Substitutions in a nanobody against a plant choline kinase fragment

The binder covers a surface of short helical stretches and adjoining loops, where aromatic side chains mingle with polar and acidic ones. This surface belongs to a choline kinase N-terminal domain-containing protein from the fabids, and the sequence may represent just one of its domains. All structures and binding outcomes here are a model's predictions, and none is measured in an assay.

The target sequence is: MSRDYEYASYNPVAYDLANHFCEMVANYHSETPHVLDYSNYPGLEERQRFVRIYLSSAGYQPSDADVDELVDKSEKYTLANHLFWGLWGIISGYVNKIDFDYVEYARQRFQQYWLRKPALLGDKAKMAL

The starting nanobody, the first running best, is: QVQLVESGGGLVRPGGSLRLSCAASGSISSFQVLGWYRQAPGKQRELVARIFSNRYTAYADSVKGRFTISRDNAKNAVYLQMNSLKPEDTAVYYCNAVKASLGIREYWGQGTQVTVSS

This is the structural model for those sequences.
Amino acid sequence: MSRDYEYASYNPVAYDLANHFCEMVANYHSETPHVLDYSNYPGLEERQRFVRIYLSSAGYQPSDADVDELVDKSEKYTLANHLFWGLWGIISGYVNKIDFDYVEYARQRFQQYWLRKPALLGDKAKMAL
Amino acid sequence: QVQLVESGGGLVRPGGSLRLSCAASGSISSFQVLGWYRQAPGKQRELVARIFSNRYTAYADSVKGRFTISRDNAKNAVYLQMNSLKPEDTAVYYCNAVKASLGIREYWGQGTQVTVSS
Repeated sequence: MSRDYEYASYNPVAYDLANHFCEMVANYHSETPHVLDYSNYPGLEERQRFVRIYLSSAGYQPSDADVDELVDKSEKYTLANHLFWGLWGIISGYVNKIDFDYVEYARQRFQQYWLRKPALLGDKAKMAL
Repeated sequence: QVQLVESGGGLVRPGGSLRLSCAASGSISSFQVLGWYRQAPGKQRELVARIFSNRYTAYADSVKGRFTISRDNAKNAVYLQMNSLKPEDTAVYYCNAVKASLGIREYWGQGTQVTVSS
């Protein structure tokens, strides 16, 4: 089975990893439960380590290049992750009546989308000329 | 695919307690939001409680102080401890899980009946 073939066409693994890494900012902050702490977002070496273990557990023998490629793809998918959870927060704040500040949660997710987008998509491609 | 199966419902007198369980066929550690909804006959389904991945919990006003949601990632289970039950808590209770998977995916159990009656 070729994992390169699956990476090229559609990569649900990269999206799942993006969600996992973004999830790590959701911390045990009991007084401000809707607040996300992005200082807890894993650094490059931590993300590389996680991806290597993940691929090895799935039966692959990943090279450093394989790991770096999946890490890079997962970072780009964080943009979609922030957008979808941000929209979920807006909708939830409109329709659900529980004690959670969905609007502030959504604001934080959209803020990350806008902060990260240039480095992940726009500036690299546009700055190349 | 994740399958969610509720259990622990039944008949209980007012003031009594029940503990609902929701077993997942896969790992629940990847879900950002787990929760319980309920639907009484002839009424719209309503959110009762949610537990987030950071273990923050949130409740509807009608159950706050009486119900407690919890999760056990090792057992792939979500629980709803229901104390001081009232007749108006009578409903089918549904387990719900929310996950990012190319968008937002919701998963629902088939429900368990809770009846609070004299």

Residues are numbered sequentially along each chain, without an antibody numbering scheme. Substitutions are always in the binder, mostly in its binding loops, CDR1, CDR2 and CDR3.

1. What happens when CDR2 changes arginine 50 to tyrosine and serine 53 to asparagine? The variant is less likely to bind, by the model. It trades a positive charge for a ring and lengthens a polar side chain. Neither it nor the starting design is placed reliably on the target, so contacts cannot explain the decline.

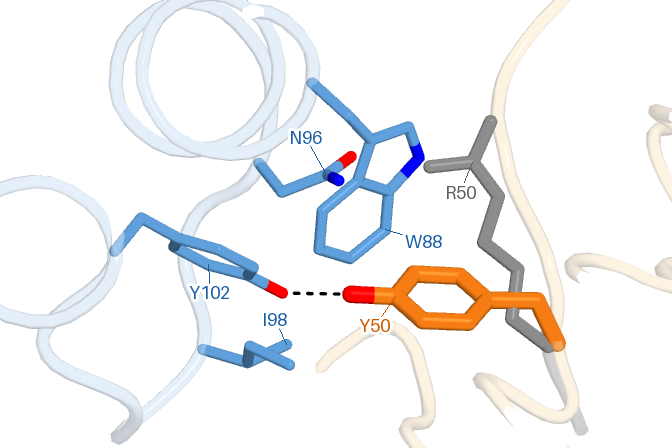
Arginine 50 to tyrosine near target Trp88, Ile98 and Tyr102, with the old binder overlaid on the new pose; old side chains are gray, new ones orange and target residues blue. The close-ups each come from a single predicted structure, whose polar contacts are dashed; only those that persist from model to model count as bonds in the text.

2. How does the design fare with tyrosine 56 to leucine and alanine 58 to glycine? By the score, it is about level with the running best. Shedding an aromatic ring and a methyl group from CDR2 leaves the binder's position unresolved, and the starting design stays.

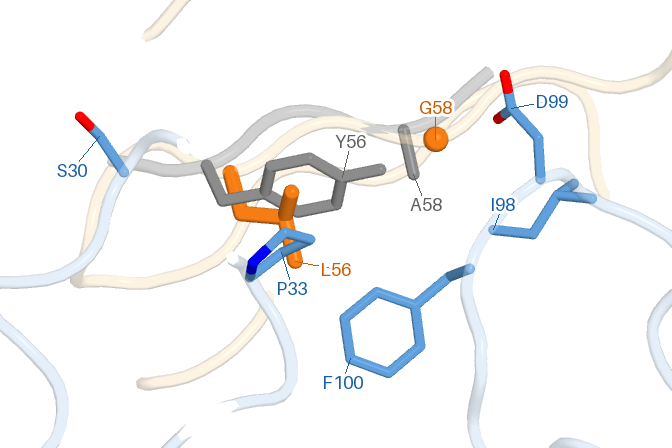
Tyrosine 56 to leucine and alanine 58 to glycine, with target Pro33, Ile98, Asp99 and Phe100.

3. What comes of valine 33 to isoleucine, tyrosine 59 to leucine and alanine 100 to proline? A weaker binder is expected. These substitutions touch all three loops, and proline restricts the CDR3 backbone, but with no dependable pose the cause remains open.

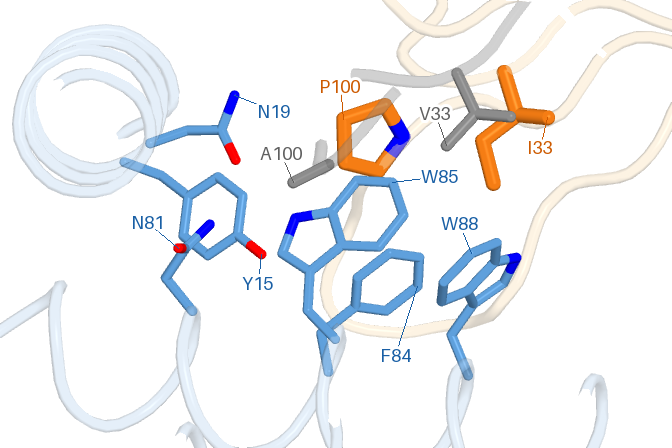
Alanine 100 to proline and valine 33 to isoleucine, with target Asn19, Phe84, Trp85 and Trp88.

4. And asparagine 54 to leucine, alanine 100 to isoleucine and leucine 102 to methionine? This combination is inferior by the score. It adds hydrophobic bulk to CDR2 and CDR3 without producing a well-defined complex, and is set aside.

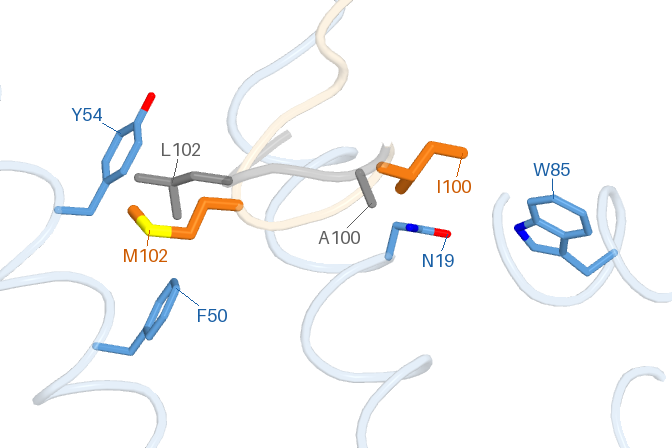
Alanine 100 to isoleucine and leucine 102 to methionine, with target Asn19, Phe50, Tyr54 and Trp85, the old binder overlaid on the new pose.

5. What is the effect of glutamine 32 to alanine, serine 53 to aspartate and serine 101 to glycine? The model finds binding less likely. CDR1 and CDR3 each lose a polar group while CDR2 gains a negative charge. The docking is still too uncertain to say which matters.

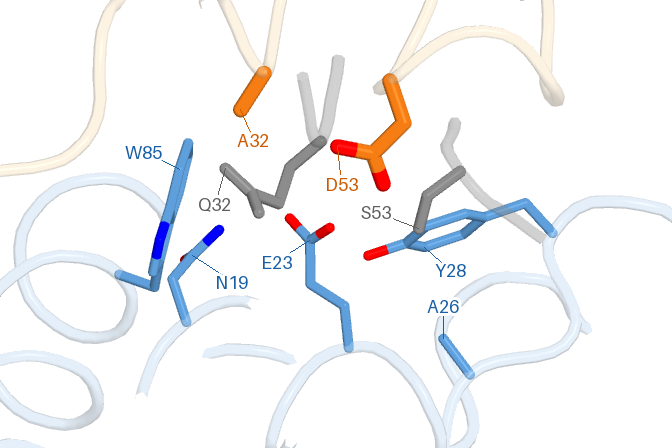
Glutamine 32 to alanine and serine 53 to aspartate, with target Asn19, Glu23, Tyr28 and Trp85.

6. Where do phenylalanine 52 to tryptophan and tyrosine 56 to serine lead? They give what is expected to be a weaker binder. One CDR2 ring grows and another disappears, with no trustworthy contacts to interpret. The starting design remains the running best.

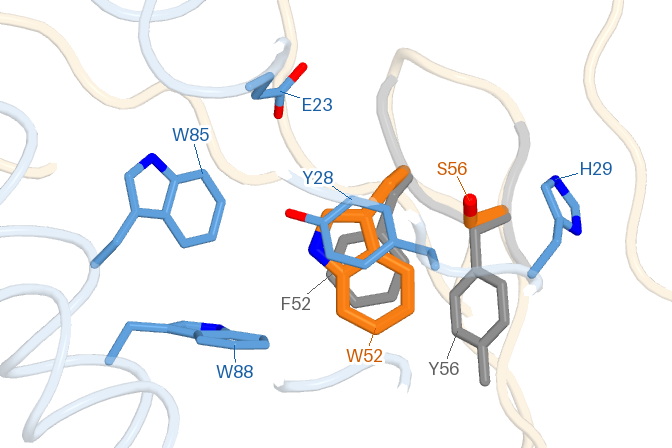
Phenylalanine 52 to tryptophan and tyrosine 56 to serine, with target Tyr28, His29, Trp85 and Trp88, the old binder overlaid on the new pose.

7. What about serine 30 to glutamine with tyrosine 56 to phenylalanine? This design is more likely to bind, by the model, and becomes the running best. A definite pose emerges, in which Phe56 of CDR2 rests against the target's Pro33 and Phe100, while Gln30 of CDR1 has no consistent partner. A ring without a hydroxyl plausibly suits these nonpolar neighbors, although the two substitutions are not tested separately.

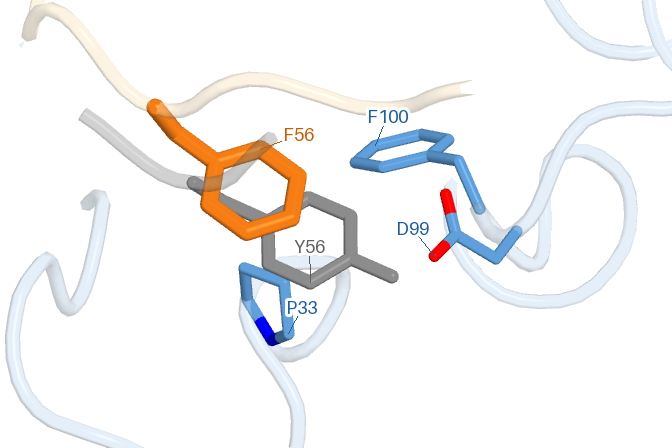
Tyrosine 56 to phenylalanine, with target Pro33, Asp99 and Phe100.

8. How does the model respond to arginine 50 to tryptophan, serine 53 to lysine and serine 101 to tryptophan? It rates the variant far less likely to bind. In the running best, Arg50 lies against target Ile98 and hydrogen-bonds to Tyr102, Ser53 hydrogen-bonds to target Glu23, and Ser101 grazes target Tyr10 and Tyr15. The variant has no settled pose. Position 50 may tolerate rings poorly, which would also fit trial 1, but either of the other substitutions could be responsible.

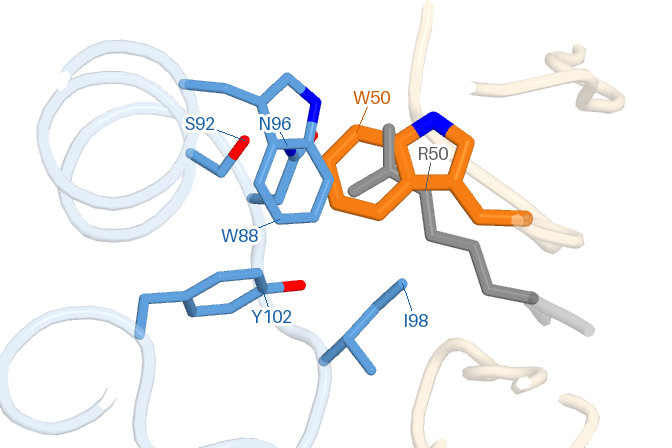
Arginine 50 to tryptophan, with target Trp88, Asn96, Ile98 and Tyr102.

9. What follows from phenylalanine 56 to tyrosine, alanine 100 to valine and serine 101 to glycine? The result is far inferior by the score, and the pose dissolves. The hydroxyl returns to the ring that sat against target Pro33 and Phe100. Valine adds branching where Ala100 nestled against target Asn19 and Trp85, and glycine removes a side chain with only marginal contacts. Both the hydroxyl and crowding at position 100 are plausible causes, and trial 7's design stays.

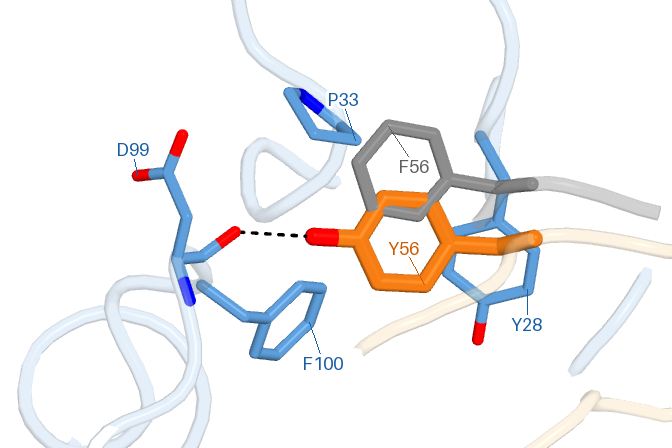
Phenylalanine 56 to tyrosine, with target Tyr28, Pro33, Asp99 and Phe100.

10. What do arginine 50 to glutamate and asparagine 54 to arginine do together? They yield what is expected to be a much stronger binder, and both are carried forward. Glu50 keeps the contact with target Ile98 and the hydrogen bond to Tyr102, so that site accepts either charge. Where Asn54 leaned on target Tyr28, Arg54 forms a salt bridge with target Glu23. The binder's Phe52 also gains packing against target Trp88 and Tyr105, and its Phe56 against Asn27. Moving a positive charge toward Glu23 and seating the rings more fully may explain the gain, which belongs to the pair.

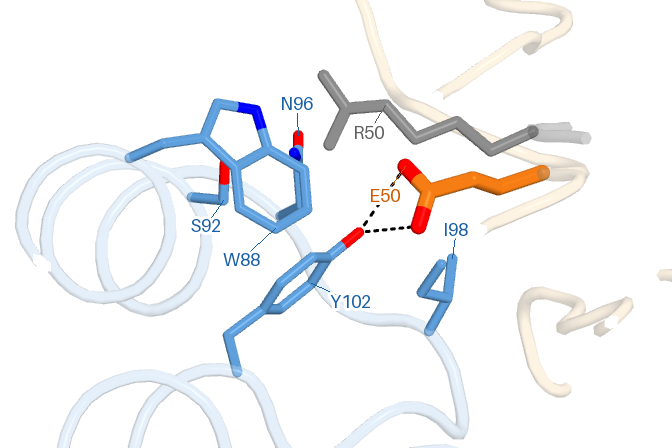
Arginine 50 to glutamate, with target Trp88, Asn96, Ile98 and Tyr102.

11. How do tyrosine 59 to glycine, leucine 102 to arginine and glycine 103 to serine turn out? Binding is far less likely, by the model, and the running best is unchanged. Tyr59 had used its backbone to hydrogen-bond with target Asp99. In CDR3, Leu102 and Gly103 had brushed target Phe84, with Gly103 also near Tyr15. No reliable pose survives. Glycine keeps the backbone bonding groups but may loosen that stretch, and a charge may sit poorly beside the target's rings.

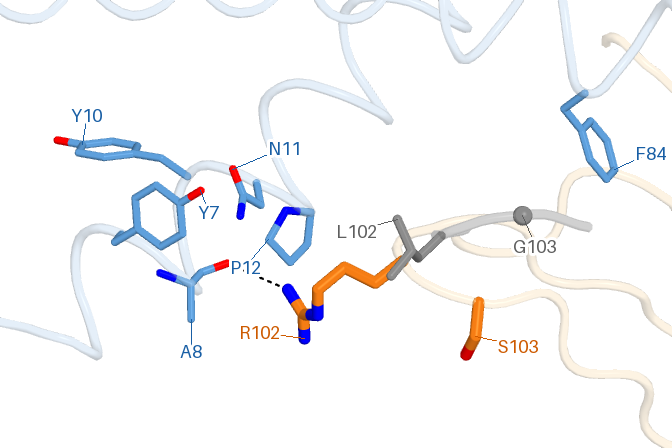
Leucine 102 to arginine and glycine 103 to serine, with target Tyr7, Tyr10, Pro12 and Phe84.

12. What results from serine 53 to arginine, arginine 55 to glycine and leucine 102 to proline? Superior by the score, this variant takes over as the running best. Ser53 had only skimmed target Ala26 and Tyr28, whereas Arg53 makes a salt bridge to Glu23. The binder's Arg54 gives up its own bridge, instead packing against Glu23 and hydrogen-bonding to its backbone. Pro102 lies against target Tyr15, replacing leucine's faint touch on Phe84, and the binder's Gln32 gains a hydrogen bond to target Asn19.

These gains seem to outweigh the losses: Gly55 keeps little of arginine's contact with target Tyr28, and the binder's Phe52 and Phe56 part from target Tyr105 and Asn27, respectively. Positive charge at 53 is no guarantee, since lysine there was part of trial 8's decline.

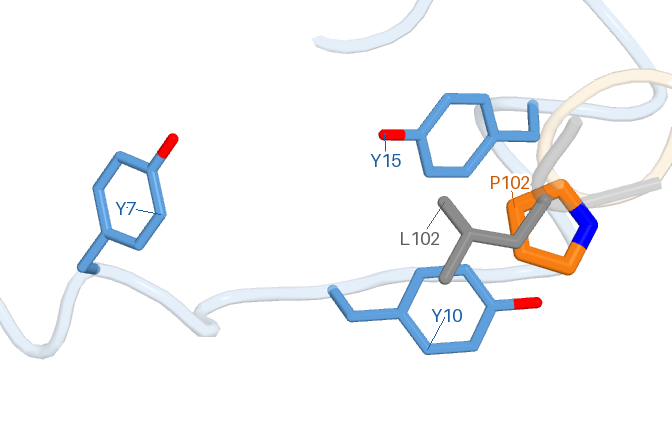
Leucine 102 to proline, with target Tyr7, Tyr10 and Tyr15.

13. What is the outcome of leucine 34 to valine, lysine 99 to arginine and arginine 105 to threonine? The model sees essentially no change in the likelihood of binding. None of these positions, one in CDR1 and two in CDR3, holds a lasting contact before or after, which fits the flat result. The binder's Arg54 loses its packing on target Met24, and the substitutions are not kept.

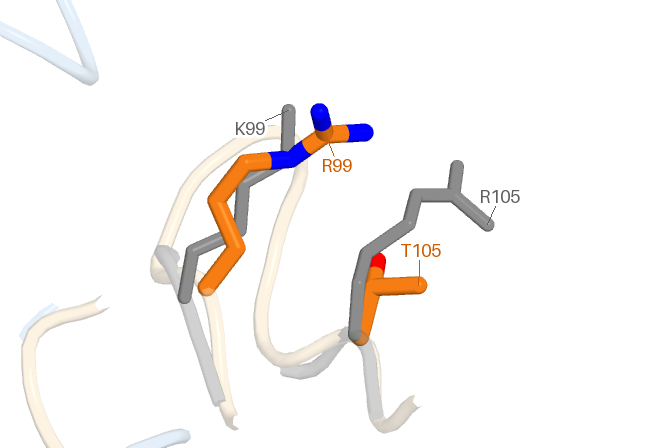
Lysine 99 to arginine and arginine 105 to threonine, with no target residue close enough to draw.

14. What if lysine 99 to arginine and arginine 105 to threonine come with isoleucine 104 to threonine? A stronger binder is expected, and all three enter the running best. Ile104 had packed against target Phe84, Trp85 and Trp88, and Thr104 abandons those contacts. In exchange, the binder's Thr105, Val98 and Ala100 all settle against Phe84, and Arg99 lightly touches Phe84 and Trp85. Ala100 leaves target Asn19, and Arg54 again leaves Met24.

CDR3 appears to rearrange around Phe84. Comparison with trial 13 points to Thr104 as the trigger, though leaving Leu34 intact could also matter. Giving up a hydrophobic contact can evidently accompany a better predicted fit for the whole loop.

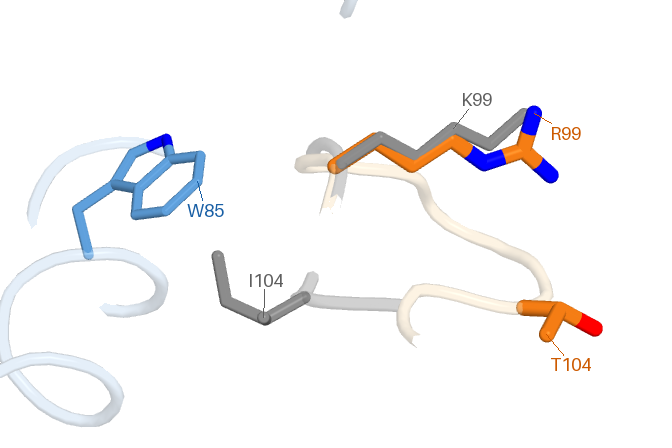
Isoleucine 104 to threonine and lysine 99 to arginine, with target Trp85, the old binder overlaid on the new pose.

15. How does the design respond to glutamine 32 to valine, arginine 54 to asparagine and alanine 58 to glutamate? It is far inferior by the score and is dropped. Gln32 had hydrogen-bonded to target Asn19 while touching Glu23 and Trp85. Arg54 had bonded to the target backbone at Glu23, Met24 and Ala26, and Ala58 had fitted against target Ile98 and Asp99. The variant cannot be placed with confidence. Valine lacks a hydrogen-bonding side chain, asparagine has less reach, and glutamate could repel Asp99, so any of them might contribute.

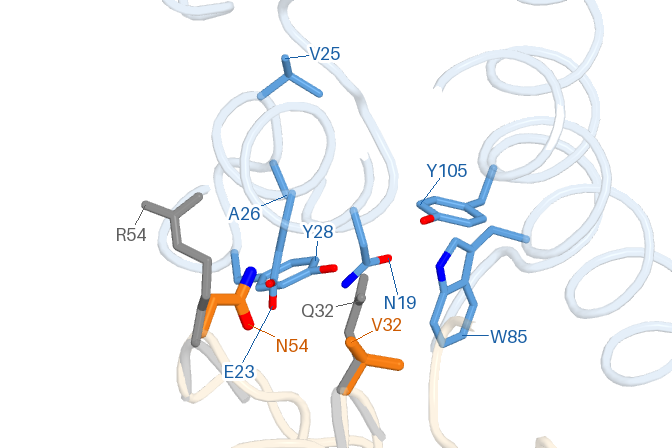
Arginine 54 to asparagine and glutamine 32 to valine, overlaid on the earlier pose, with target Asn19, Glu23, Ala26 and Tyr28.

16. What happens with glutamine 32 to tyrosine, phenylalanine 56 to valine and alanine 58 to asparagine? The variant is expected to be a much weaker binder, and it too lacks a dependable pose. Tyrosine may not reproduce glutamine's bond to target Asn19. Valine probably cannot span target Tyr28, Pro33 and Phe100 as phenylalanine did, and asparagine may crowd Ile98 and Asp99. Their individual costs remain unknown.

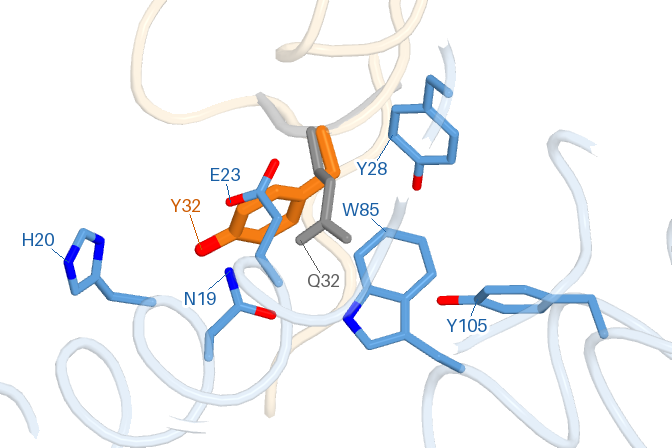
Glutamine 32 to tyrosine, overlaid on the earlier pose, with target Asn19, Glu23, Tyr28 and Trp85.

The best design overall is that of trial 14, which accumulates the substitutions of trials 7, 10, 12 and 14. Its modelled interface is well defined, and it is far more likely to bind than the start, by the model.

Its sequence is: QVQLVESGGGLVRPGGSLRLSCAASGSISQFQVLGWYRQAPGKQRELVAEIFRRGFTAYADSVKGRFTISRDNAKNAVYLQMNSLKPEDTAVYYCNAVRASPGTTEYWGQGTQVTVSS

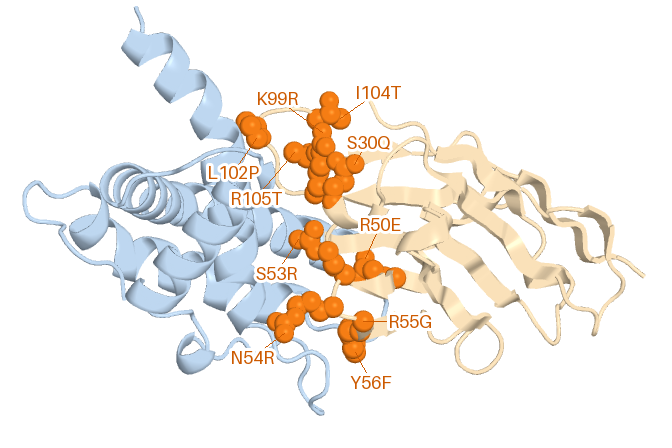
The whole final complex, with the target pale blue, the binder pale orange and side chains that differ from the start as orange spheres.

What does this target want from a binder? The predictions favor nonpolar cover for its exposed rings. In CDR2, Phe52 meets target Tyr28, Trp88 and Phe100, and Phe56 meets Tyr28, Pro33 and Phe100. Compact side chains at binder positions 33, 98, 100, 102 and 105 cover the patch formed by target Tyr15, Phe84, Trp85 and Trp88.

Around this core, they favor well-placed polar groups: arginines at 53 and 54 for target Glu23 and the nearby backbone, glutamine at 32 for Asn19, and glutamate at 50 for Tyr102. The target's loop from Asn96 to Asp99 is held by a small Ala58, the backbone of Tyr59, and framework Leu47 and Lys64, the last through a salt bridge to Asp99.

The predictions disfavor designs with rings at 50, larger residues at 58 or 100, replacements for Gln32 or Tyr59, or the loss of Phe56 or Arg54. Every trial combines substitutions, so these are patterns across designs, with no single position proven decisive.